Side-chain substitutions in a minibinder against a DUF3168 domain-containing protein

The target is a DUF3168 domain-containing protein, or possibly one domain of it. Its site combines glutamate-rich helical surfaces, a short hydrophobic strand and neighboring loops.

Target sequence: MNDAVKEYIRKVKRLIVEGLETNFPTLLLYEDEVPQEETTAYDNGAPYFLMVLKMGAINKQDDVKFLSQDFTIDFYCENRDDVDEIALDLISILKVIPSVTYSSSQKFRARHSDTNRFVDIVTLQFKRGMKLEC

Starting binder, 91 residues: SRSEFALSIERELRQLLRLMQAAGLDEDVFDELQSDVDSLDTDDLDAIYALVARIRRAILSFFSTSDVSQDTRDDLLAQANSIRTEVRREQ

This is the structural model for those sequences.
């Protein structure tokens, strides 16, 4: 049931992951969360340069044949002056994927625990479309 | 072919481990990872992908505890990511 749509869902996710990893060769890309074992390394001083991809809920569209799915990319980096440039590159990389649209982003800086380290965080919101019969 | 791919990935993993060792990776960690490569089922792409993830994790942990230069860190991560991408394309 829904085999074509399931295959399409997998393809688009693969294109997202490949687009990010190809264009950012040193990036650590995680799905859903950073594993606890790797969180310890960042706590111990490993510098942040990572993205977390989170696939969100599937939503209806006005036309019953069409659905959308929200997804976010949380980009974490430390000690960089080019954060906005990287965010723009990220948007451009994903915009070329069919049915993927950029919605908005939020930017803030967080202090890492009790340290004097600051991490820049950009959360980018995207949507992707799909058609149940295609 | 699948056999040629598996041999190529194994060579790339061994080369990456040697570079990590030369950069100062702890010998006990290196020995464990080398043993895992030696026992890897080359027909099991999911197992290969998981091993690459563990090697990436070792690189990340190594960055938190060593004086390794940024260029060396970037080289190691780029190689690990390249291997991961190759395995994913075969899956």
């Amino acid at each position: 049931m829904n085999d074509a749509v399931k295959e399409y869902i997998r393809k688009v996710k693969r294109l997202i992951v490949e687009g990010l990893e190809t264009n950012f060769p040193t990036l650590l890309l995680y799905e859903d969360e950073v594993p606890q074992e790797e969180t310890t390394a960042y706590d111990n001083g490993a510098p942040y340069f990572l993205m977390v991809l989170k696939m969100g809920a599937i939503n209806k569209q006005d036309d019953v044949k069409f659905l959308s799915q929200d997804f976010t990319i949380d980009f974490y980096c430390e000690n960089r002056d080019d954060v906005d440039e990287i965010a723009l590159d990220l948007i451009s990389i994903l915009k070329v994927i069919p049915s993927v649209t950029y919605s908005s982003s939020q930017k803030f800086r967080a202090r890492h625990s009790d340290t004097n380290r600051f991490v820049d965080i950009v959360t980018l919101q995207f949507k992707r479309g799909m058609k149940l019969e295609c | 072919s699948r056999s040629e791919f598996a041999l190529s990935i194994e060579r790339e993993l061994r080369q990456l481990l040697r570079l990590m060792q030369a950069a100062g990776l702890d010998e006990d960690v290196f020995d464990e990872l080398q043993s895992d490569v030696d026992s890897l089922d080359t027909d099991d792409l999911d197992a290969i992908y998981a091993l690459v993830a563990r090697i990436r994790r070792a690189i990340l942990s190594f960055f938190s505890t060593s004086d390794v230069s940024q260029d060396t860190r970037d080289d190691l991560l780029a190689q690990a990511n390249s291997i991961r991408t190759e395995v994913r394309r075969e899956q």

On the target, the helices contribute V17, E18, E21, E37, E38, A41, Y42 and N44, the strand runs from L28 to Y30, and the loops supply F24 to L27, G45 to P47, and R80. The binder faces them with its helices 3 and 4.

Every structure here is predicted, and every binding verdict is computed from those structures, not measured. Each variant is built on, and compared with, the reference, meaning the best design so far. All substitutions are in the binder.

1. Q: True or false: with L60F, the binder is predicted to bind less well than the reference. A: True. In the reference, L60 on binder helix 3 nestles among target L28, E38, A41 and Y42. With phenylalanine there, the complex cannot be modelled reliably. The space probably suits a branched aliphatic chain better than a broad, rigid ring. We keep leucine.

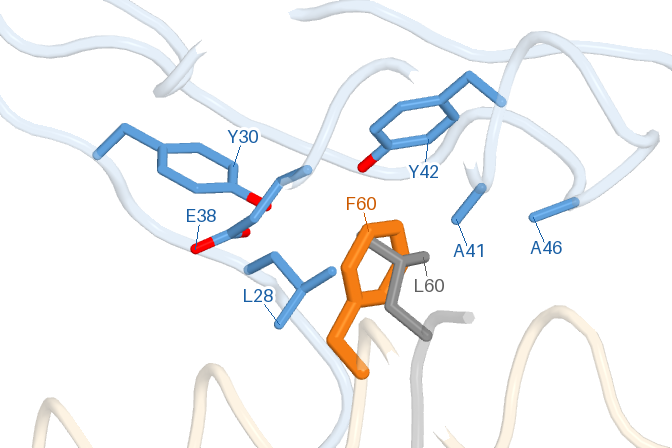
L60F near target L28, E38, A41 and Y42, with the old side chain gray, the new one orange and target residues blue. Throughout, dashed lines are the polar contacts of just the one model drawn; the description keeps to bonds found in a majority of the models.

2. Q: Would I regret ordering L60R, L77Y and A78R together? A: Probably; predicted binding gets worse. No dependable arrangement of the two chains emerges. Binder L60 had filled a largely hydrophobic spot, while on helix 4, L77 grazed target P25, T26 and L28, and A78 rested against P25. All three replacements are larger and two are charged, so crowding or buried charge is plausible, but no single substitution can be blamed. None is kept.

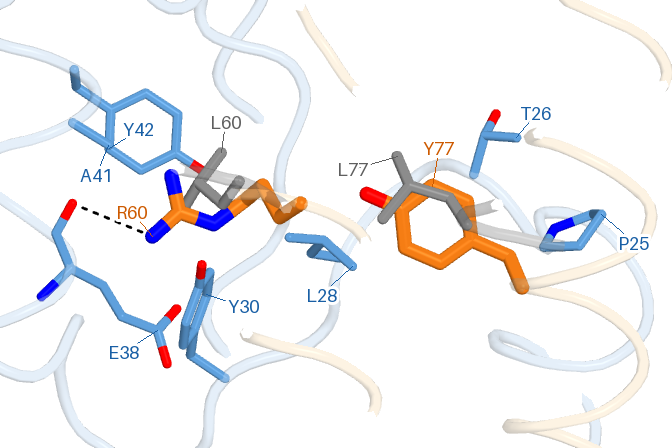
L60R and L77Y beside target P25, T26, L28, E38 and Y42.

3. Q: If the reference acquires N81M, which way is binding expected to move? A: Downward, most likely. N81, on binder helix 4, hydrogen-bonds to the backbone of target P25 and L27. Methionine has no amide to make those bonds, and the variant has no trustworthy docked model. This suggests that the exposed loop backbone needs a polar partner, so asparagine stays.

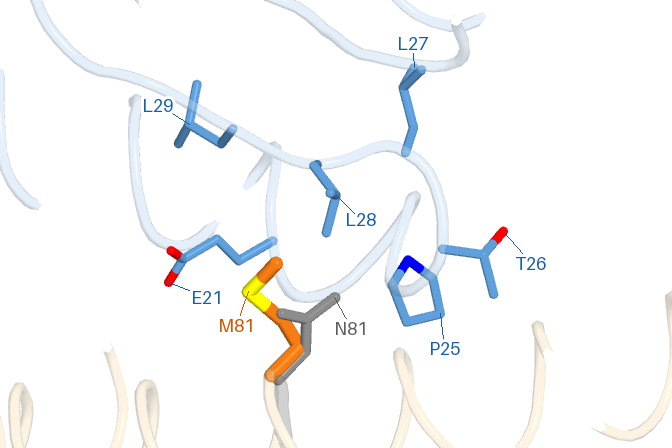
N81M next to target P25, T26 and L27.

4. Q: What is the predicted effect of S61L with R88Y on binding? A: Neutral. On binder helix 3, leucine 61 packs against target A41, which serine only brushed. On helix 4, tyrosine 88 trades arginine's salt bridge with target E21 for packing on R14, V17 and E18. Elsewhere, binder R89 gains a salt bridge to target E18, and binder S64 loses touch with target N44. Gains and losses may roughly cancel, and the reference stands.

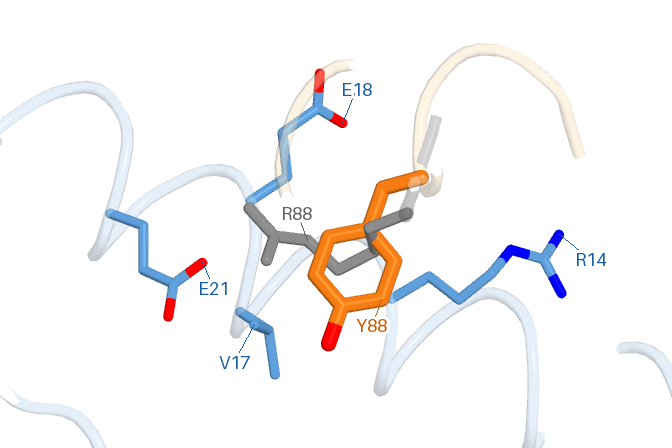
R88Y among target R14, V17, E18 and E21, with the old binder laid onto the new pose.

5. Q: Is the variant with R56E and R88E predicted to bind less well than the reference? A: Yes, less well. R56 on binder helix 3 had lain against target L28, and binder R88 had paired with target E21; now the binder finds no convincing placement. Two charge reversals facing an acidic site could cause repulsion, though this variant cannot separate their effects. Both are dropped.

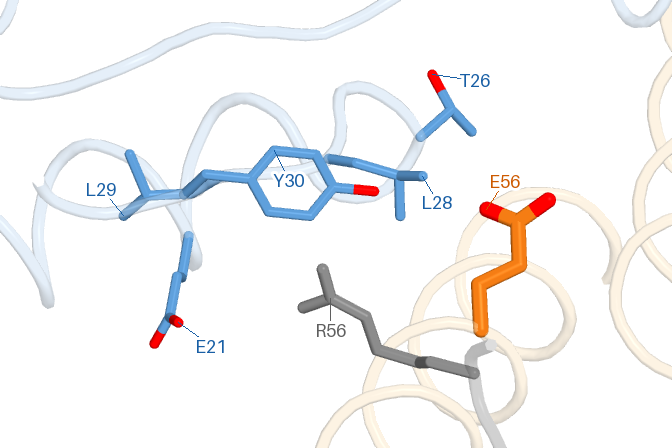
R56E near target L28, L29 and Y30.

6. Q: Should the combination of L77F, R84Q and R88H be avoided? A: Not necessarily; it is predicted to be about neutral. On binder helix 4, phenylalanine 77 packs on target L28, where leucine made only light contact. Glutamine 84 and histidine 88 replace the arginines' salt bridges to target E21 with hydrogen bonds. Binder R73 gains hydrogen bonds to the backbone of target T26 and F49 and packs on F49, while binder R56 leaves target L28. Neutral polar partners seem acceptable to E21 in this setting, but the reference does not change.

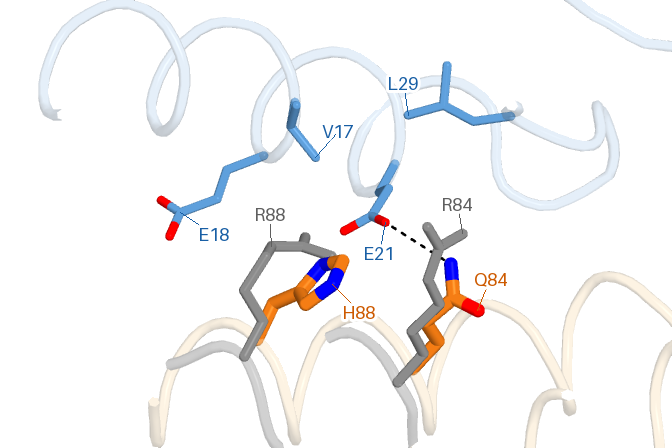
R88H and R84Q near target V17, E18 and E21.

7. Q: True or false: with R56E alone, predicted binding falls below that of the reference. A: True. Replacing the binder arginine that lies on target L28 is enough to leave the complex without a credible model. Variant 6 lost that contact at no net cost, so the likelier problem is a new negative charge near the target's glutamates. This could account for variant 5 and leaves the effect of R88E unknown. Arginine stays.

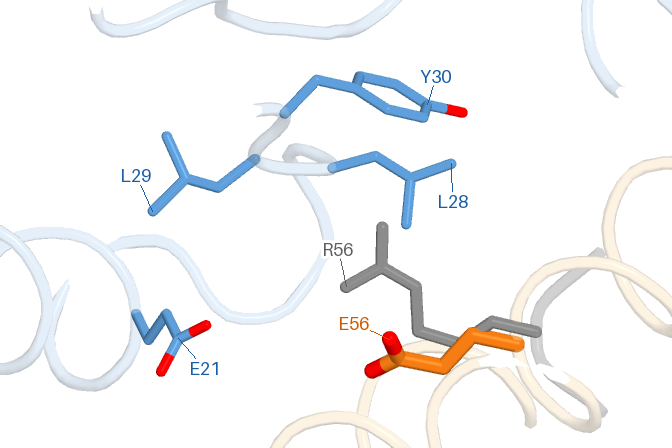
R56E on its own, with target E21, L28, L29 and Y30.

8. Q: Is N81F something I would regret ordering? A: Probably; computed binding is worse. Like methionine, phenylalanine cannot reproduce the hydrogen bonds from binder N81 to the backbone of target P25 and L27, and again the placement is uncertain. A flexible chain and a ring both fare poorly, which points to the missing amide, although both are also bulkier. We retain N81.

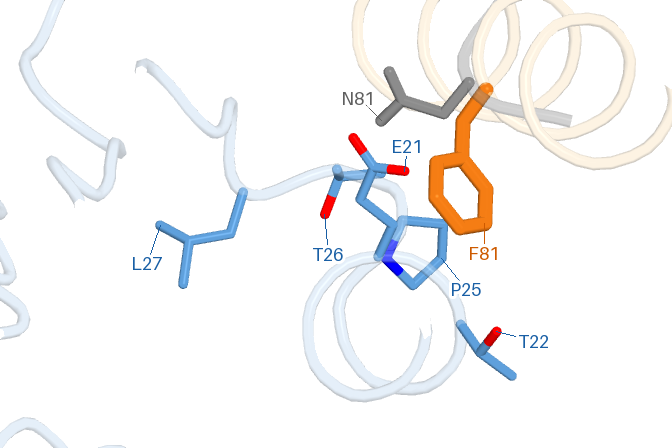
N81F beside target P25, T26 and L27.

9. Q: Suppose the reference acquires S61N and D74E: where does predicted binding go? A: Upward, and by a large margin. Asparagine 61 skims target E37 and A41, where serine skimmed only A41. Glutamate 74, on binder helix 4, packs on target T26 as aspartate did. Binder F63 gains contact with target A46, and binder L60 loses target A41. These small shifts do not explain so large a gain, and neither substitution can take the credit alone. This variant becomes the reference.

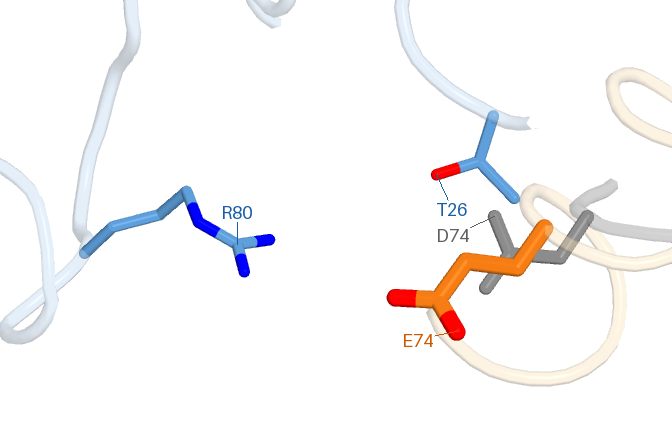
D74E with target T26 and R80.

10. Q: What, is the expected effect of F63W on binding? A: Negative. F63 on binder helix 3 rests on target A46, and tryptophan reaches P47 as well. Binder A78 gains contact with target P25, but binder S64 loses target A41 and A46, and binder R73 loses target P47. The larger ring seems to win its extra contact by displacing its neighbors. Phenylalanine remains.

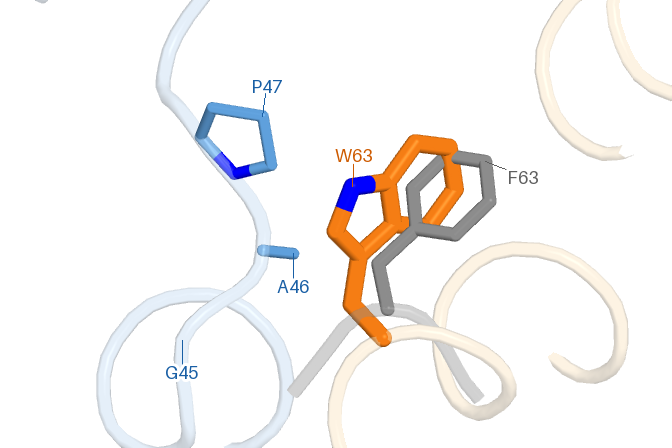
F63W against target G45, A46 and P47.

11. Q: Does the R57L variant bind less well than the reference in the prediction? A: No, it binds better. In the reference, R57 on binder helix 3 packs on target E37 and E38 but no longer forms the salt bridge it had with E38 at the start. Leucine keeps both contacts, and binder E74 gains a salt bridge with target R80. Glutamates have nonpolar stems, which a less flexible, helix-friendly leucine may cover at lower cost. R57L joins the reference.

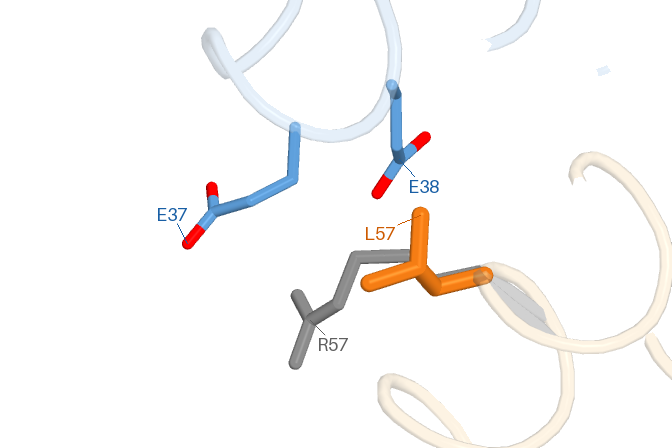
R57L alongside target E37 and E38.

12. Q: Should R73K be avoided? A: Yes, predicted binding drops sharply. R73 on binder helix 4 packs on target P47, whereas lysine makes no lasting contact. Binder E74 also loses target T26 and its salt bridge to R80, and binder S64 loses target A46. New contacts from binder R56 to target L28 and binder F63 to target P47 do not compensate. Since the charge is unchanged, arginine's reach and flat tip are probably what matter. We keep R73.

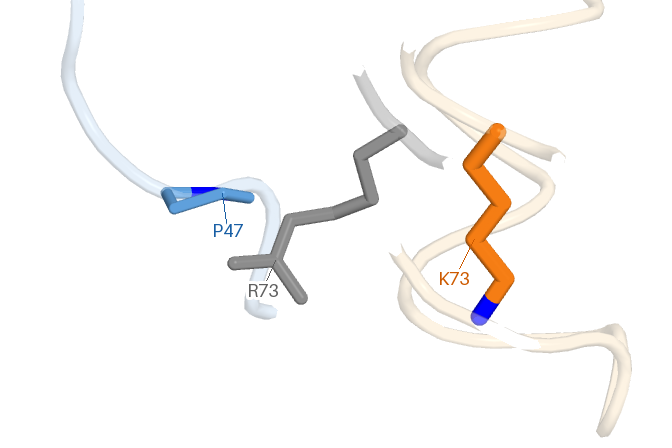
R73K near target P47.

13. Q: True or false: with S64A, the binder is expected to fall behind the reference. A: False; predicted binding improves. Serine 64, on binder helix 3, touches target A41, N44, G45 and A46, and alanine keeps all but A41. With no contact gained, the benefit may come from alanine's preference for helices, or from no longer burying a hydroxyl. S64A is carried forward.

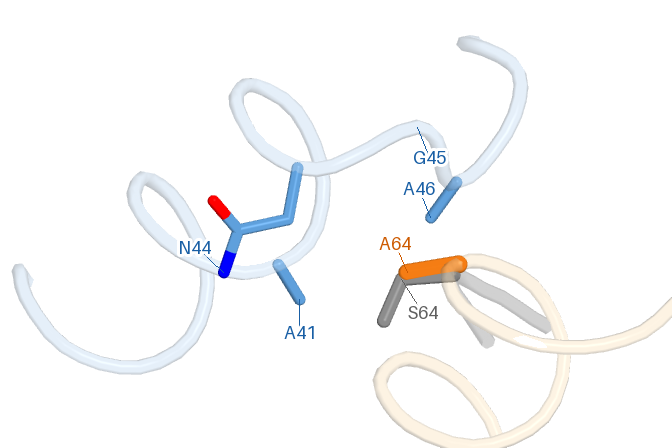
S64A beside target A41, N44, G45 and A46.

14. Q: Would I regret ordering A64D? A: Very likely; predicted binding is far worse. Aspartate retains only target N44, losing alanine's contacts with G45 and A46. Helix 4 gains contacts, from binder A78 to target P25, binder R84 to the backbone of target L29, and binder R88 to target V17, without rescuing the variant. A carboxylate is probably too large and too costly to strip of water against this loop. Alanine stays.

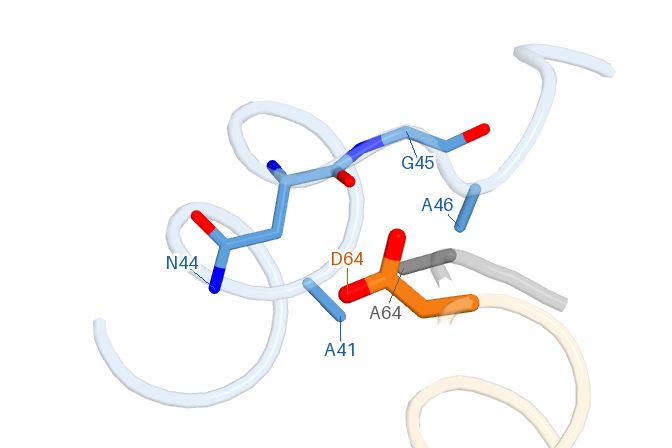
A64D with target A41, N44, G45 and A46.

15. Q: If the reference takes on Q70T, R73I and L77T, which way does modelled binding move? A: Steeply downward. On binder helix 4, position 70 loses its faint contact with target R80 and position 73 loses target P47, while threonine 77 keeps leucine's contacts with target T26 and L28. Binder F63 shifts from target A46 to P47, and binder A78 and R89 pick up target P25 and E18, respectively. Losing R73 fits variant 12, but all three replacements branch close to the backbone, which helices tend to disfavor, so the cause is unresolved. None is adopted.

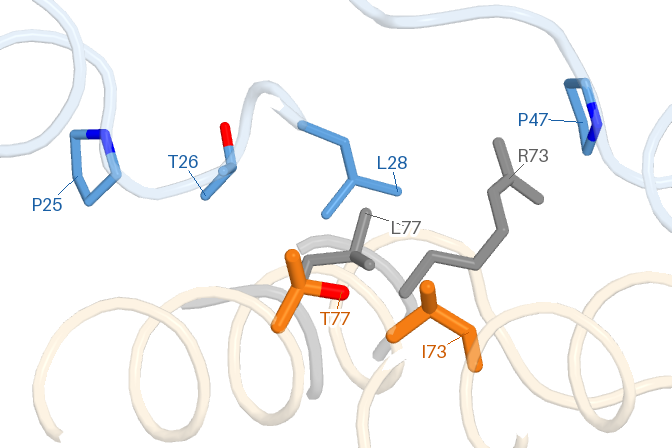
L77T and R73I near target P25, T26, L28 and P47.

16. Q: What is the computed effect of T42L, Y49K and R84Q on binding? A: Positive. Binder positions 42, in a loop, and 49, on helix 3, have no persistent target contact before or after. Glutamine 84 gives up arginine's salt bridge with target E21 and makes no stable contact itself. Nearby, binder N81, T85 and R88 gain packing on target P25, E21 and V17, respectively. Helix 4 may settle more closely, but the gain cannot be assigned to one substitution. All three are kept.

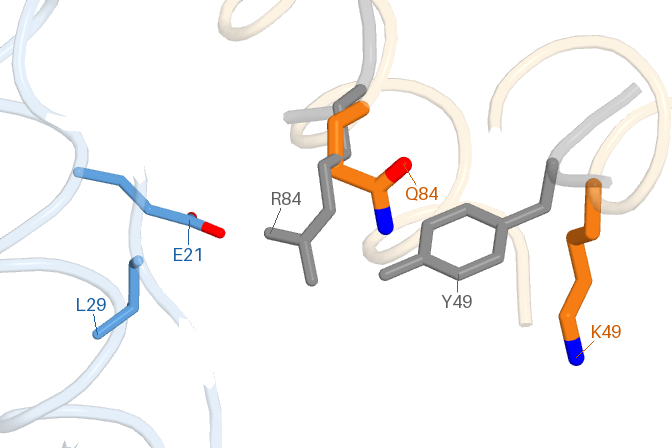
R84Q and Y49K, shown with target E21 and L29.

Variant 16 is the best design overall, with a confidently modelled interface and far better predicted binding than the start. It carries T42L, Y49K, R57L, S61N, S64A, D74E and R84Q.

Final binder: SRSEFALSIERELRQLLRLMQAAGLDEDVFDELQSDVDSLDLDDLDAIKALVARIRLAILNFFATSDVSQDTREDLLAQANSIQTEVRREQ

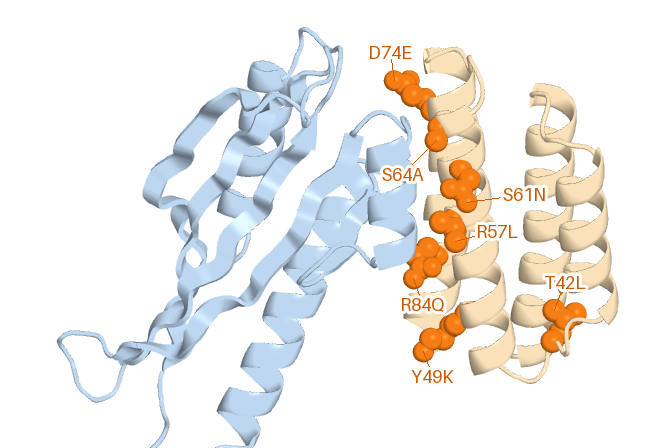
The whole final complex, with the target pale blue, the binder pale orange and side chains that differ from the start as orange spheres.

What does this target want from a binder? On helix 3, the predictions favor arginine at 56, which ends up packing on target L28 and Y30 and pairing with E38. They favor leucine at 57 against target E37 and E38, and leucine at 60 among target L28, E38 and Y42. Against the target loop around A46, they prefer phenylalanine at 63 and a small alanine at 64.

On helix 4, they favor arginine at 73 on target P47 and asparagine at 81 for the backbone of target P25 and L27. Glutamate at 74, introduced together with asparagine at 61, reaches target T26 and R80, while binder L77 covers target T26 and L28. The target's E18 and E21 are served by binder T85, R88 and R89, but this end appears more forgiving, and a salt bridge from position 84 seems dispensable.

The predictions argue against negative charge at binder positions 56 and 64, bulkier side chains at 60 and 63, hydrophobic replacements at 81, and even the conservative lysine at 73.